Interviewer: The target is the bacterial toxin HicA: MSSAERLLARMRQTAAGWGQDNLDALYKGFGFQAREGKHTVYKHPKYPQLRATVPRHGSLAKGYVRYAVKLIDTLKSLEEGGDE

The starting nanobody is: EVQLLESGGGEVQPGGSLRLSCAASGFTFSSYFMSWYRQAPGKQREWVSTIGLLDFIDYAESVKGRFTISRDNAKNTLYLQMSSLRAEDTAVYYCAKVDEEYFGEDYGDEGVDYWGQGTLVTVKP

Computed backbone of the complex, before any changes:
Amino acid sequence: MSSAERLLARMRQTAAGWGQDNLDALYKGFGFQAREGKHTVYKHPKYPQLRATVPRHGSLAKGYVRYAVKLIDTLKSLEEGGDE
Amino acid sequence: EVQLLESGGGEVQPGGSLRLSCAASGFTFSSYFMSWYRQAPGKQREWVSTIGLLDFIDYAESVKGRFTISRDNAKNTLYLQMSSLRAEDTAVYYCAKVDEEYFGEDYGDEGVDYWGQGTLVTVKP
């Protein structure tokens, strides 16, 4: 199990207590590419509909963590069942 | 121009139900996260719920299990079904178009691009 998969498992258990660096490690570990701007934008190169925007500063609302889990679960579904 | 027009507010007894609607125009509705916020008298505006892309839905803890957000992208309309209403739910409810995937749970209303005018919900004591 990769470190990104361990992060995902922990984030599924709770959305509390995570920061921007944790989401960065999660997204990059699942192959998302980051682009900097006013916010950091993560996009998956194979599935560009999978994207997220994360604020660069401040406390991280739990919704960002929950959305990240949703995106990666969707990625896994696309990789497993893509021709159904 | 972006327009957000809320409706469906009114007076209701405790334990009652209401459904709020927000008619949206002037942008590609299906491409954006949409949120509900509320503001009780004398209080700051607070986040209620967000509906996003990929069927993502999230709720403030105070409304989980009682409120249901939904959207109809064909009609450019956002909904909030409210049930088991309590006196503390009395507020002006606002439809919000958010800039990105901005979640206001801990930040309040930062990241909201456009607000509706609001619709008043009154839950009788």

Designer: All the structures and binding effects we discuss are predicted by computation, not measured.

Interviewer: Numbering sequentially along each chain, the first mutant changes the binder's phenylalanine 56 to glutamine and aspartate 58 to tyrosine, both in CDR2. What happens?

Designer: It is less likely to bind, by the model. In the starting design, our template, Phe56 rests against the target's Arg66 and Tyr67, and Asp58 forms a salt bridge with that arginine. The mutant has no reliable pose, but losing the ring at 56 and the charge at 58 could each matter.

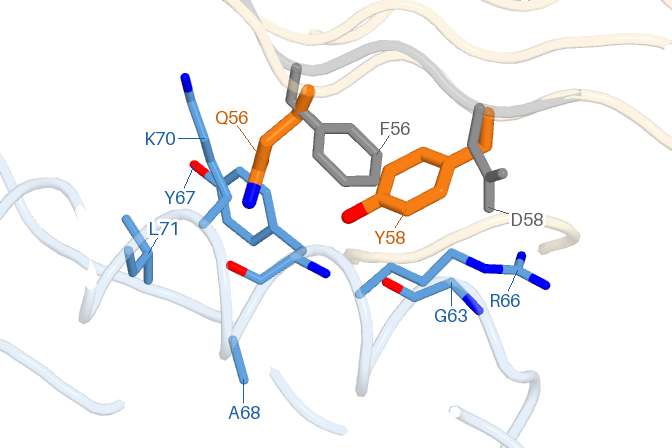
Phenylalanine 56 to glutamine and aspartate 58 to tyrosine, overlaid on the template's pose, with old side chains gray, new ones orange and target residues, including Arg66 and Tyr67, blue. Only one of the repeated predictions is pictured each time, with dashes for its possible hydrogen bonds; the description keeps to bonds found in a majority of the models.

Interviewer: What about phenylalanine 33 to valine in CDR1, with leucine 54 to aspartate in CDR2?

Designer: The model rates binding less likely. The template's Phe33 lies against target Tyr67, and the Leu54 backbone hydrogen-bonds to target Lys70. The mutant cannot be placed with confidence; valine may be too short to reach the tyrosine.

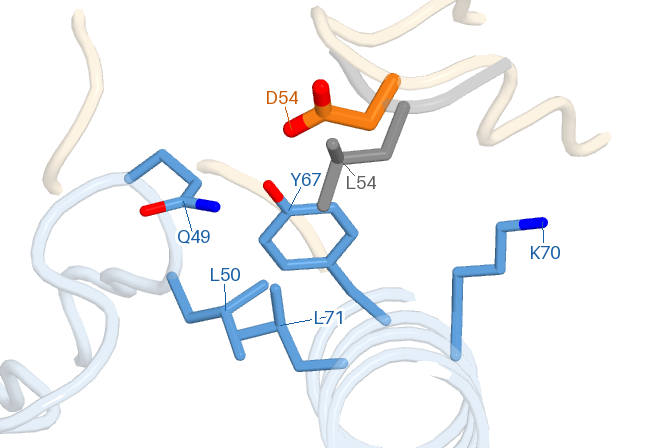
Leucine 54 to aspartate, overlaid on the template's pose near target Tyr67, Lys70 and Leu71.

Interviewer: And leucine 54 to glutamine with phenylalanine 56 to isoleucine?

Designer: This too is predicted less likely to bind. These positions meet the target's helix at Arg66, Tyr67 and Lys70, and their new contacts are uncertain. Isoleucine is hydrophobic but lacks a flat ring, which may matter, though the polar glutamine could equally be responsible.

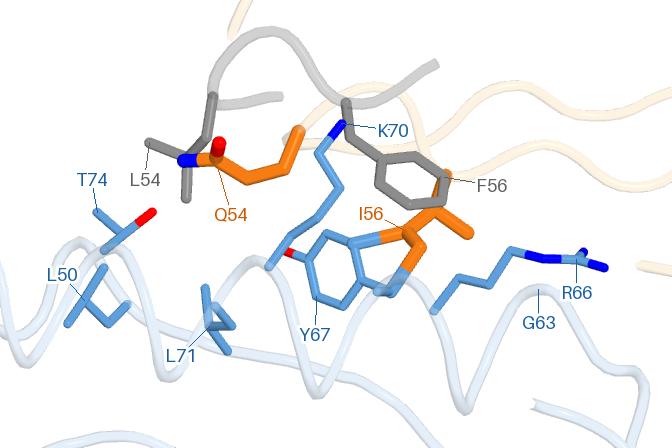
Leucine 54 to glutamine and phenylalanine 56 to isoleucine, beside target Arg66, Tyr67 and Lys70.

Interviewer: How does leucine 53 to glycine in CDR2 fare, with aspartate 106 to methionine in CDR3?

Designer: It is more likely to bind, by the model, and becomes the template. Position 53 only grazes target Tyr67 before and after. Asp106 sits against target Ala61, whereas Met106 meets the helix at Gly63 and Tyr67, a surface that plausibly suits a flexible nonpolar chain. The binder's Phe56 also gains contact with target Gly63, and its Tyr102 with target His39. Either change could contribute.

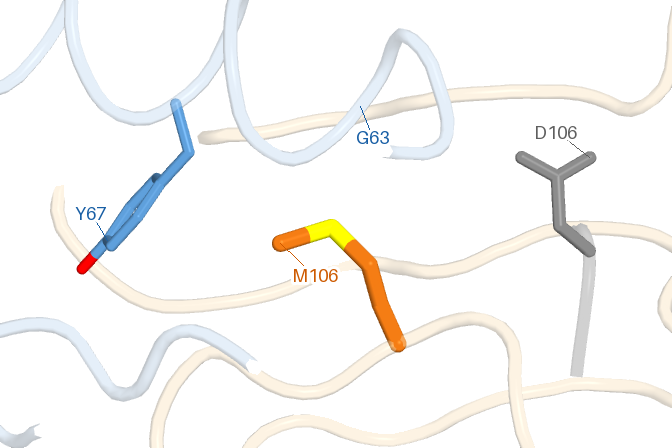
Aspartate 106 to methionine near target Gly63 and Tyr67, with the old binder overlaid on the new pose.

Interviewer: What comes of aspartate 55 to glutamate in CDR2 and tyrosine 107 to methionine in CDR3?

Designer: Binding becomes far less likely in the prediction. Asp55 only brushes target Lys70, but Tyr107 nestles against target Ala61, Gly63 and Tyr64 and hydrogen-bonds to the Gly63 backbone. No dependable pose emerges for the mutant, and losing tyrosine's ring and hydroxyl seems the likelier cause.

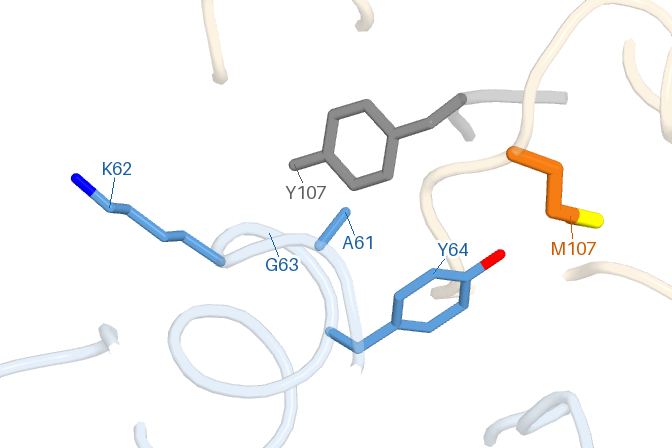
Tyrosine 107 to methionine, overlaid on the template's pose near target Ala61, Gly63 and Tyr64.

Interviewer: And phenylalanine 33 to tryptophan, with glutamate 105 to isoleucine in CDR3?

Designer: The model finds this mutant more likely to bind, so both changes enter the template. Trp33 keeps the contact with target Tyr67, using a broader ring. Glu105 touches and hydrogen-bonds to target Tyr64; Ile105 bonds to it through the backbone and lies against target Gly63 and Tyr67. More nonpolar surface may suit this aromatic patch, though the changes' effects cannot be separated.

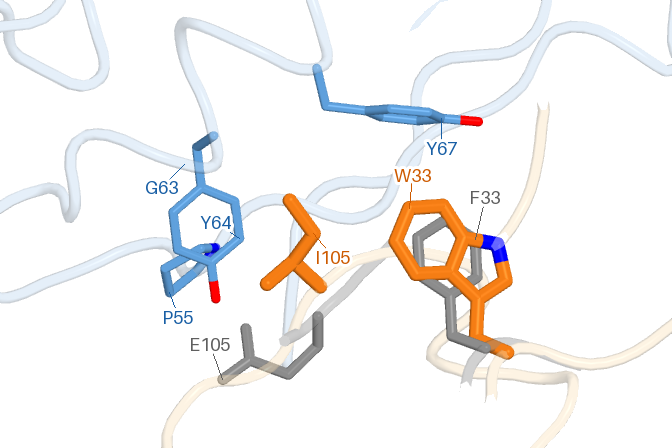
Glutamate 105 to isoleucine and phenylalanine 33 to tryptophan, with target Gly63, Tyr64 and Tyr67.

Interviewer: What about aspartate 58 to alanine, with glutamate 101 to phenylalanine in CDR3?

Designer: That is far less likely to bind, by the model. Asp58's salt bridge to target Arg66 dwindles to a faint touch. Glu101's backbone hydrogen bond to target Thr53 also goes, and Phe101 merely skims that residue and target Arg51. New contacts from Ile105 to target His39 and from the Met106 backbone to target Tyr64 apparently cannot compensate.

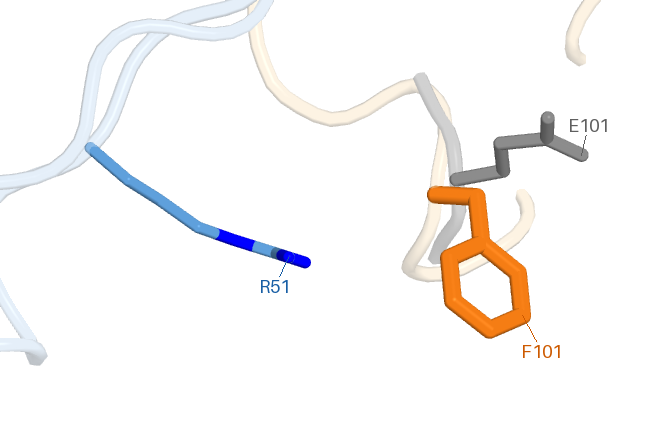
Glutamate 101 to phenylalanine, beside target Arg51.

Interviewer: Suppose the changes are tryptophan 33 to tyrosine and isoleucine 105 to glutamate?

Designer: The prediction makes binding far less likely. Both template residues lean on target Tyr67, and the mutant has no trustworthy placement. A smaller ring and a restored charge may cover that patch poorly.

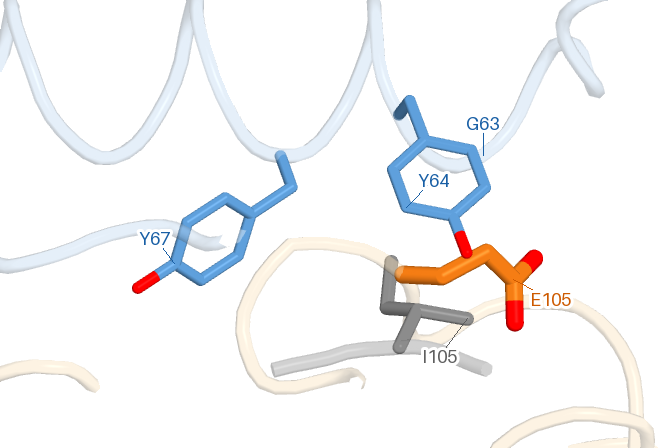
Isoleucine 105 to glutamate, near target Gly63, Tyr64 and Tyr67.

Interviewer: How about phenylalanine 56 to isoleucine, with tyrosine 102 to alanine in CDR3?

Designer: By the model, it is far less likely to bind. Phe56 spans target Gly63, Arg66, Tyr67 and Lys70, while Tyr102 meets target His39. The new contacts are unresolved, but removing both rings probably takes support from separate parts of the site.

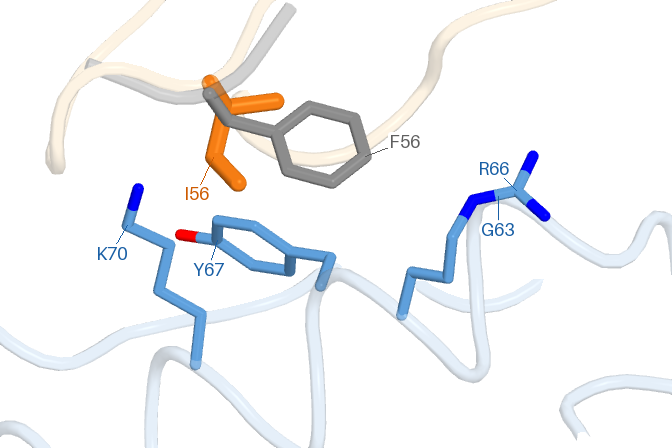
Phenylalanine 56 to isoleucine, among target Gly63, Arg66, Tyr67 and Lys70.

Interviewer: And aspartate 58 to serine with tyrosine 102 to tryptophan?

Designer: This pair leaves the nanobody far less likely to bind in the model. Serine cannot replace the salt bridge to target Arg66, and tryptophan might be too bulky where Tyr102 meets target His39. With no settled pose, that remains conjecture.

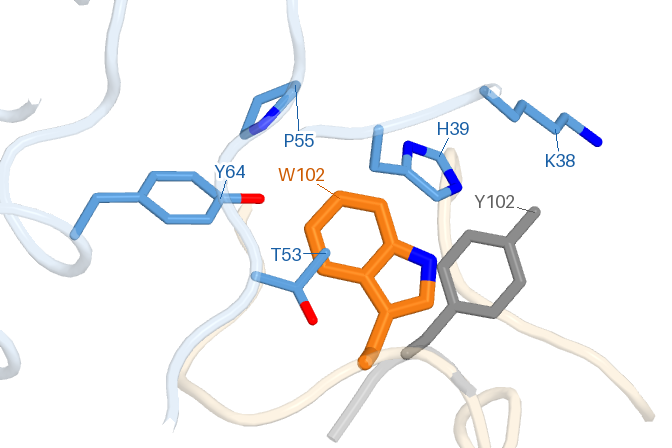
Tyrosine 102 to tryptophan, near target His39, Thr53 and Pro55.

Interviewer: What do aspartate 58 to glycine and glutamate 101 to aspartate do?

Designer: They make binding far less likely, according to the model. Glycine removes the charge facing target Arg66 and may loosen CDR2. Position 101, whose backbone bonds to target Thr53 in the template, stays acidic but shortens. Where either new residue sits is uncertain.

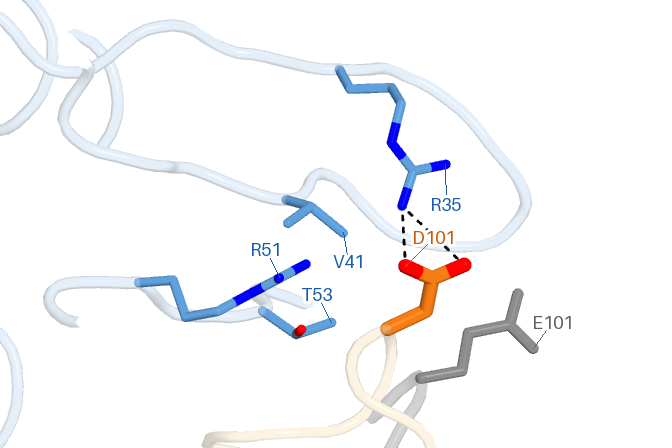
Glutamate 101 to aspartate, with target Arg35, Arg51 and Thr53.

Interviewer: What about glycine 53 to asparagine and methionine 106 to aspartate?

Designer: The mutant is predicted far less likely to bind. In this template, Gly53 hardly reaches target Tyr67, and Met106 rests on target Tyr64. No convincing pose results; asparagine may crowd the loop, or aspartate may be costly to bury against the ring.

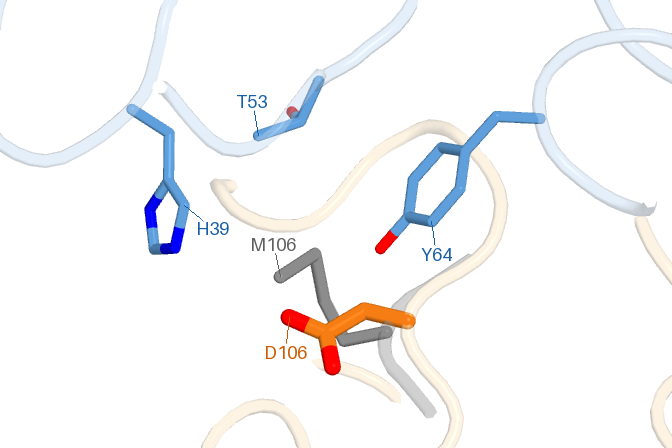
Methionine 106 to aspartate, near target His39, Thr53 and Tyr64.

Interviewer: And if methionine 106 to aspartate comes with aspartate 58 to valine?

Designer: Again the model has it far less likely to bind. Val58 loses the bridge to target Arg66 and finds no lasting partner, while Asp106 leaves target Tyr64 and just grazes Ala61. The binder's Tyr107 gains a hydrogen bond to that tyrosine but loses contact with that alanine, and its Glu110 loses a hydrogen bond to target His39.

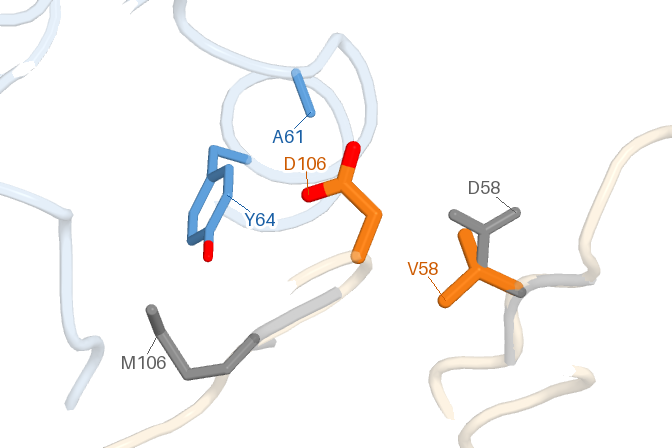
Methionine 106 to aspartate and aspartate 58 to valine, with target Ala61 and Tyr64 and the old binder overlaid on the new pose.

Interviewer: How does phenylalanine 56 to arginine fare with methionine 106 to valine?

Designer: Binding is computed to be far less likely. The mutant's placement is unclear, but arginine may be repelled where Phe56 lies beside target Arg66 and Lys70, and valine may fall short of methionine's contact with target Tyr64.

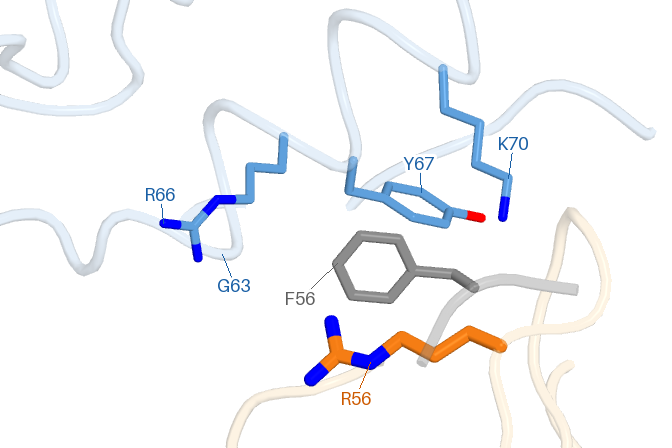
Phenylalanine 56 to arginine, beside target Arg66, Tyr67 and Lys70.

Interviewer: What about phenylalanine 29 to leucine in CDR1 and valine 98 to serine in CDR3?

Designer: This mutant is far more likely to bind, by the model, and becomes the template. Neither position holds a contact with the target before or after, so direct contacts do not explain it. Elsewhere, the binder's Tyr102 gains contact with target Thr53, and its Phe103 with target Val41 and Ala52. The Leu54 backbone bond to target Lys70 disappears, as does Glu110's salt bridge to target Lys38. One or both changes may help CDR3 settle against the target's strands.

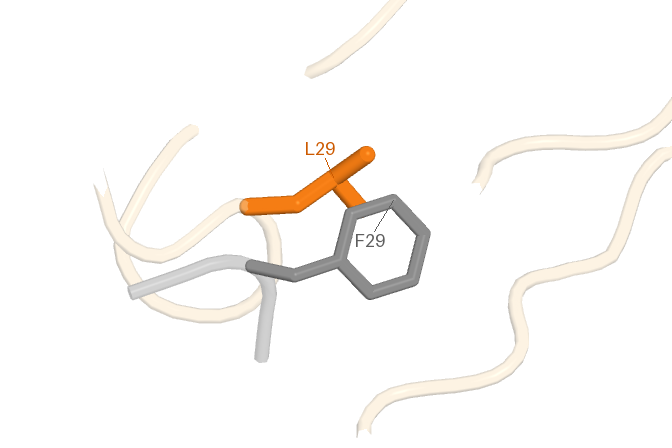
Phenylalanine 29 to leucine, with no target residue near enough to draw.

Interviewer: And tyrosine 102 to proline with isoleucine 105 to glutamate?

Designer: The model judges it far less likely to bind. Pro102 gives up target His39 and Thr53 and scarcely reaches Arg51. Glu105 trades target Gly63 and Tyr64 for contact and a hydrogen bond with His39. The binder shifts, and although its Tyr107 gains contact with target Gly63, its Phe103 comes off target Val41, Arg51 and Ala52. Proline's rigidity or the added charge may displace the loop.

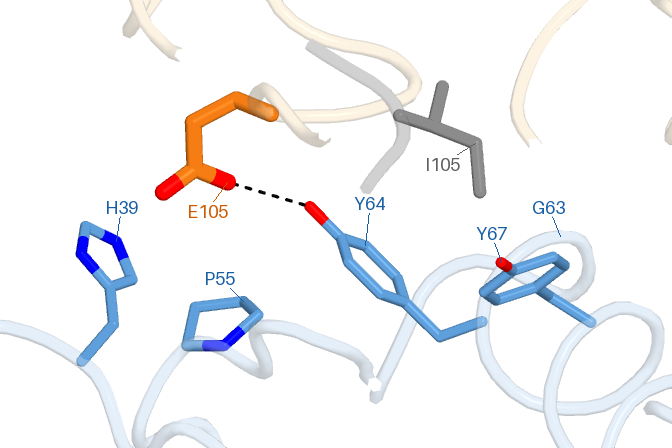
Isoleucine 105 to glutamate, with target His39, Gly63 and Tyr64.

Interviewer: What comes of tryptophan 33 to phenylalanine and glutamate 101 to glutamine?

Designer: Binding is far less likely in the prediction. Phe33 still meets target Tyr67, but neutral Gln101 loses the template's salt bridge to target Arg35 and only brushes Arg51. The binder's Ile105 also stops lying against target Gly63 and Tyr64, while its Leu54 picks up target Leu50. The lost charge is a plausible cause, though the smaller ring may contribute.

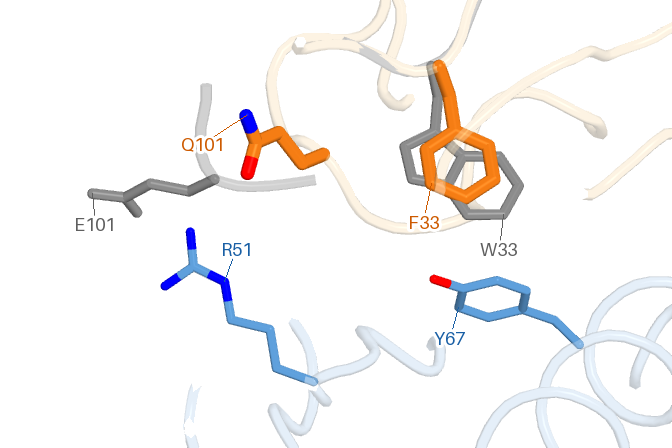
Glutamate 101 to glutamine and tryptophan 33 to phenylalanine near target Arg51 and Tyr67, with the old binder overlaid on the new pose.

Interviewer: Which design comes out best overall?

Designer: The template carrying Leu29, Trp33, Gly53, Ser98, Ile105 and Met106. By the model, it is far more likely to bind than the start, and its interface is confidently predicted.

Its sequence is: EVQLLESGGGEVQPGGSLRLSCAASGFTLSSYWMSWYRQAPGKQREWVSTIGGLDFIDYAESVKGRFTISRDNAKNTLYLQMSSLRAEDTAVYYCAKSDEEYFGIMYGDEGVDYWGQGTLVTVKP

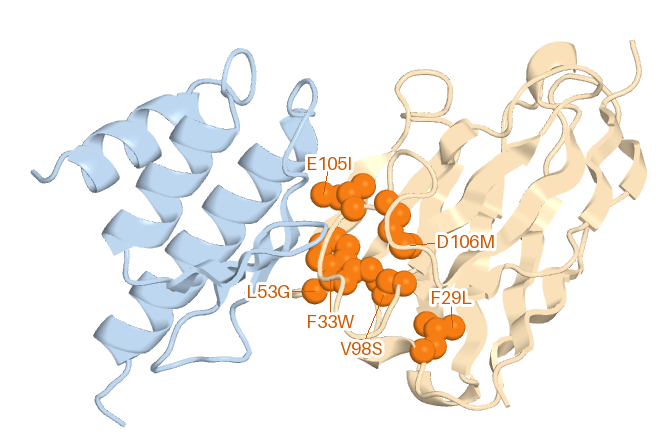
The whole final complex, with the target pale blue, the binder pale orange and side chains that differ from the start as orange spheres.

Interviewer: So what does HicA want from a binder?

Designer: Along the target's helix, the predictions favor aromatic and nonpolar side chains: binder Trp33 on Tyr67, Phe56 across Arg66, Tyr67 and Lys70, Leu54 against Lys70, Leu71 and Thr74, and Ile105 and Tyr107 around Gly63 and Tyr64. On and beside the strands, they favor rings: binder Tyr102 on target His39 and Thr53, and Phe103 on target Val41, Arg51 and Ala52, with its backbone bonded to Thr53. The binder's acidic Asp58 and Glu101 pair with target Arg66 and Arg35 respectively, and its Glu110 hydrogen-bonds to target His39.

The predictions also favor keeping binder Gly53 with Met106, and Leu29 with Ser98, the latter pair perhaps for loop shape. They disfavor removing the rings at 56, 102 or 107, neutralizing 58 or 101, and placing acids at 105 or 106. Since every mutant pairs two changes, each single-position preference remains an inference.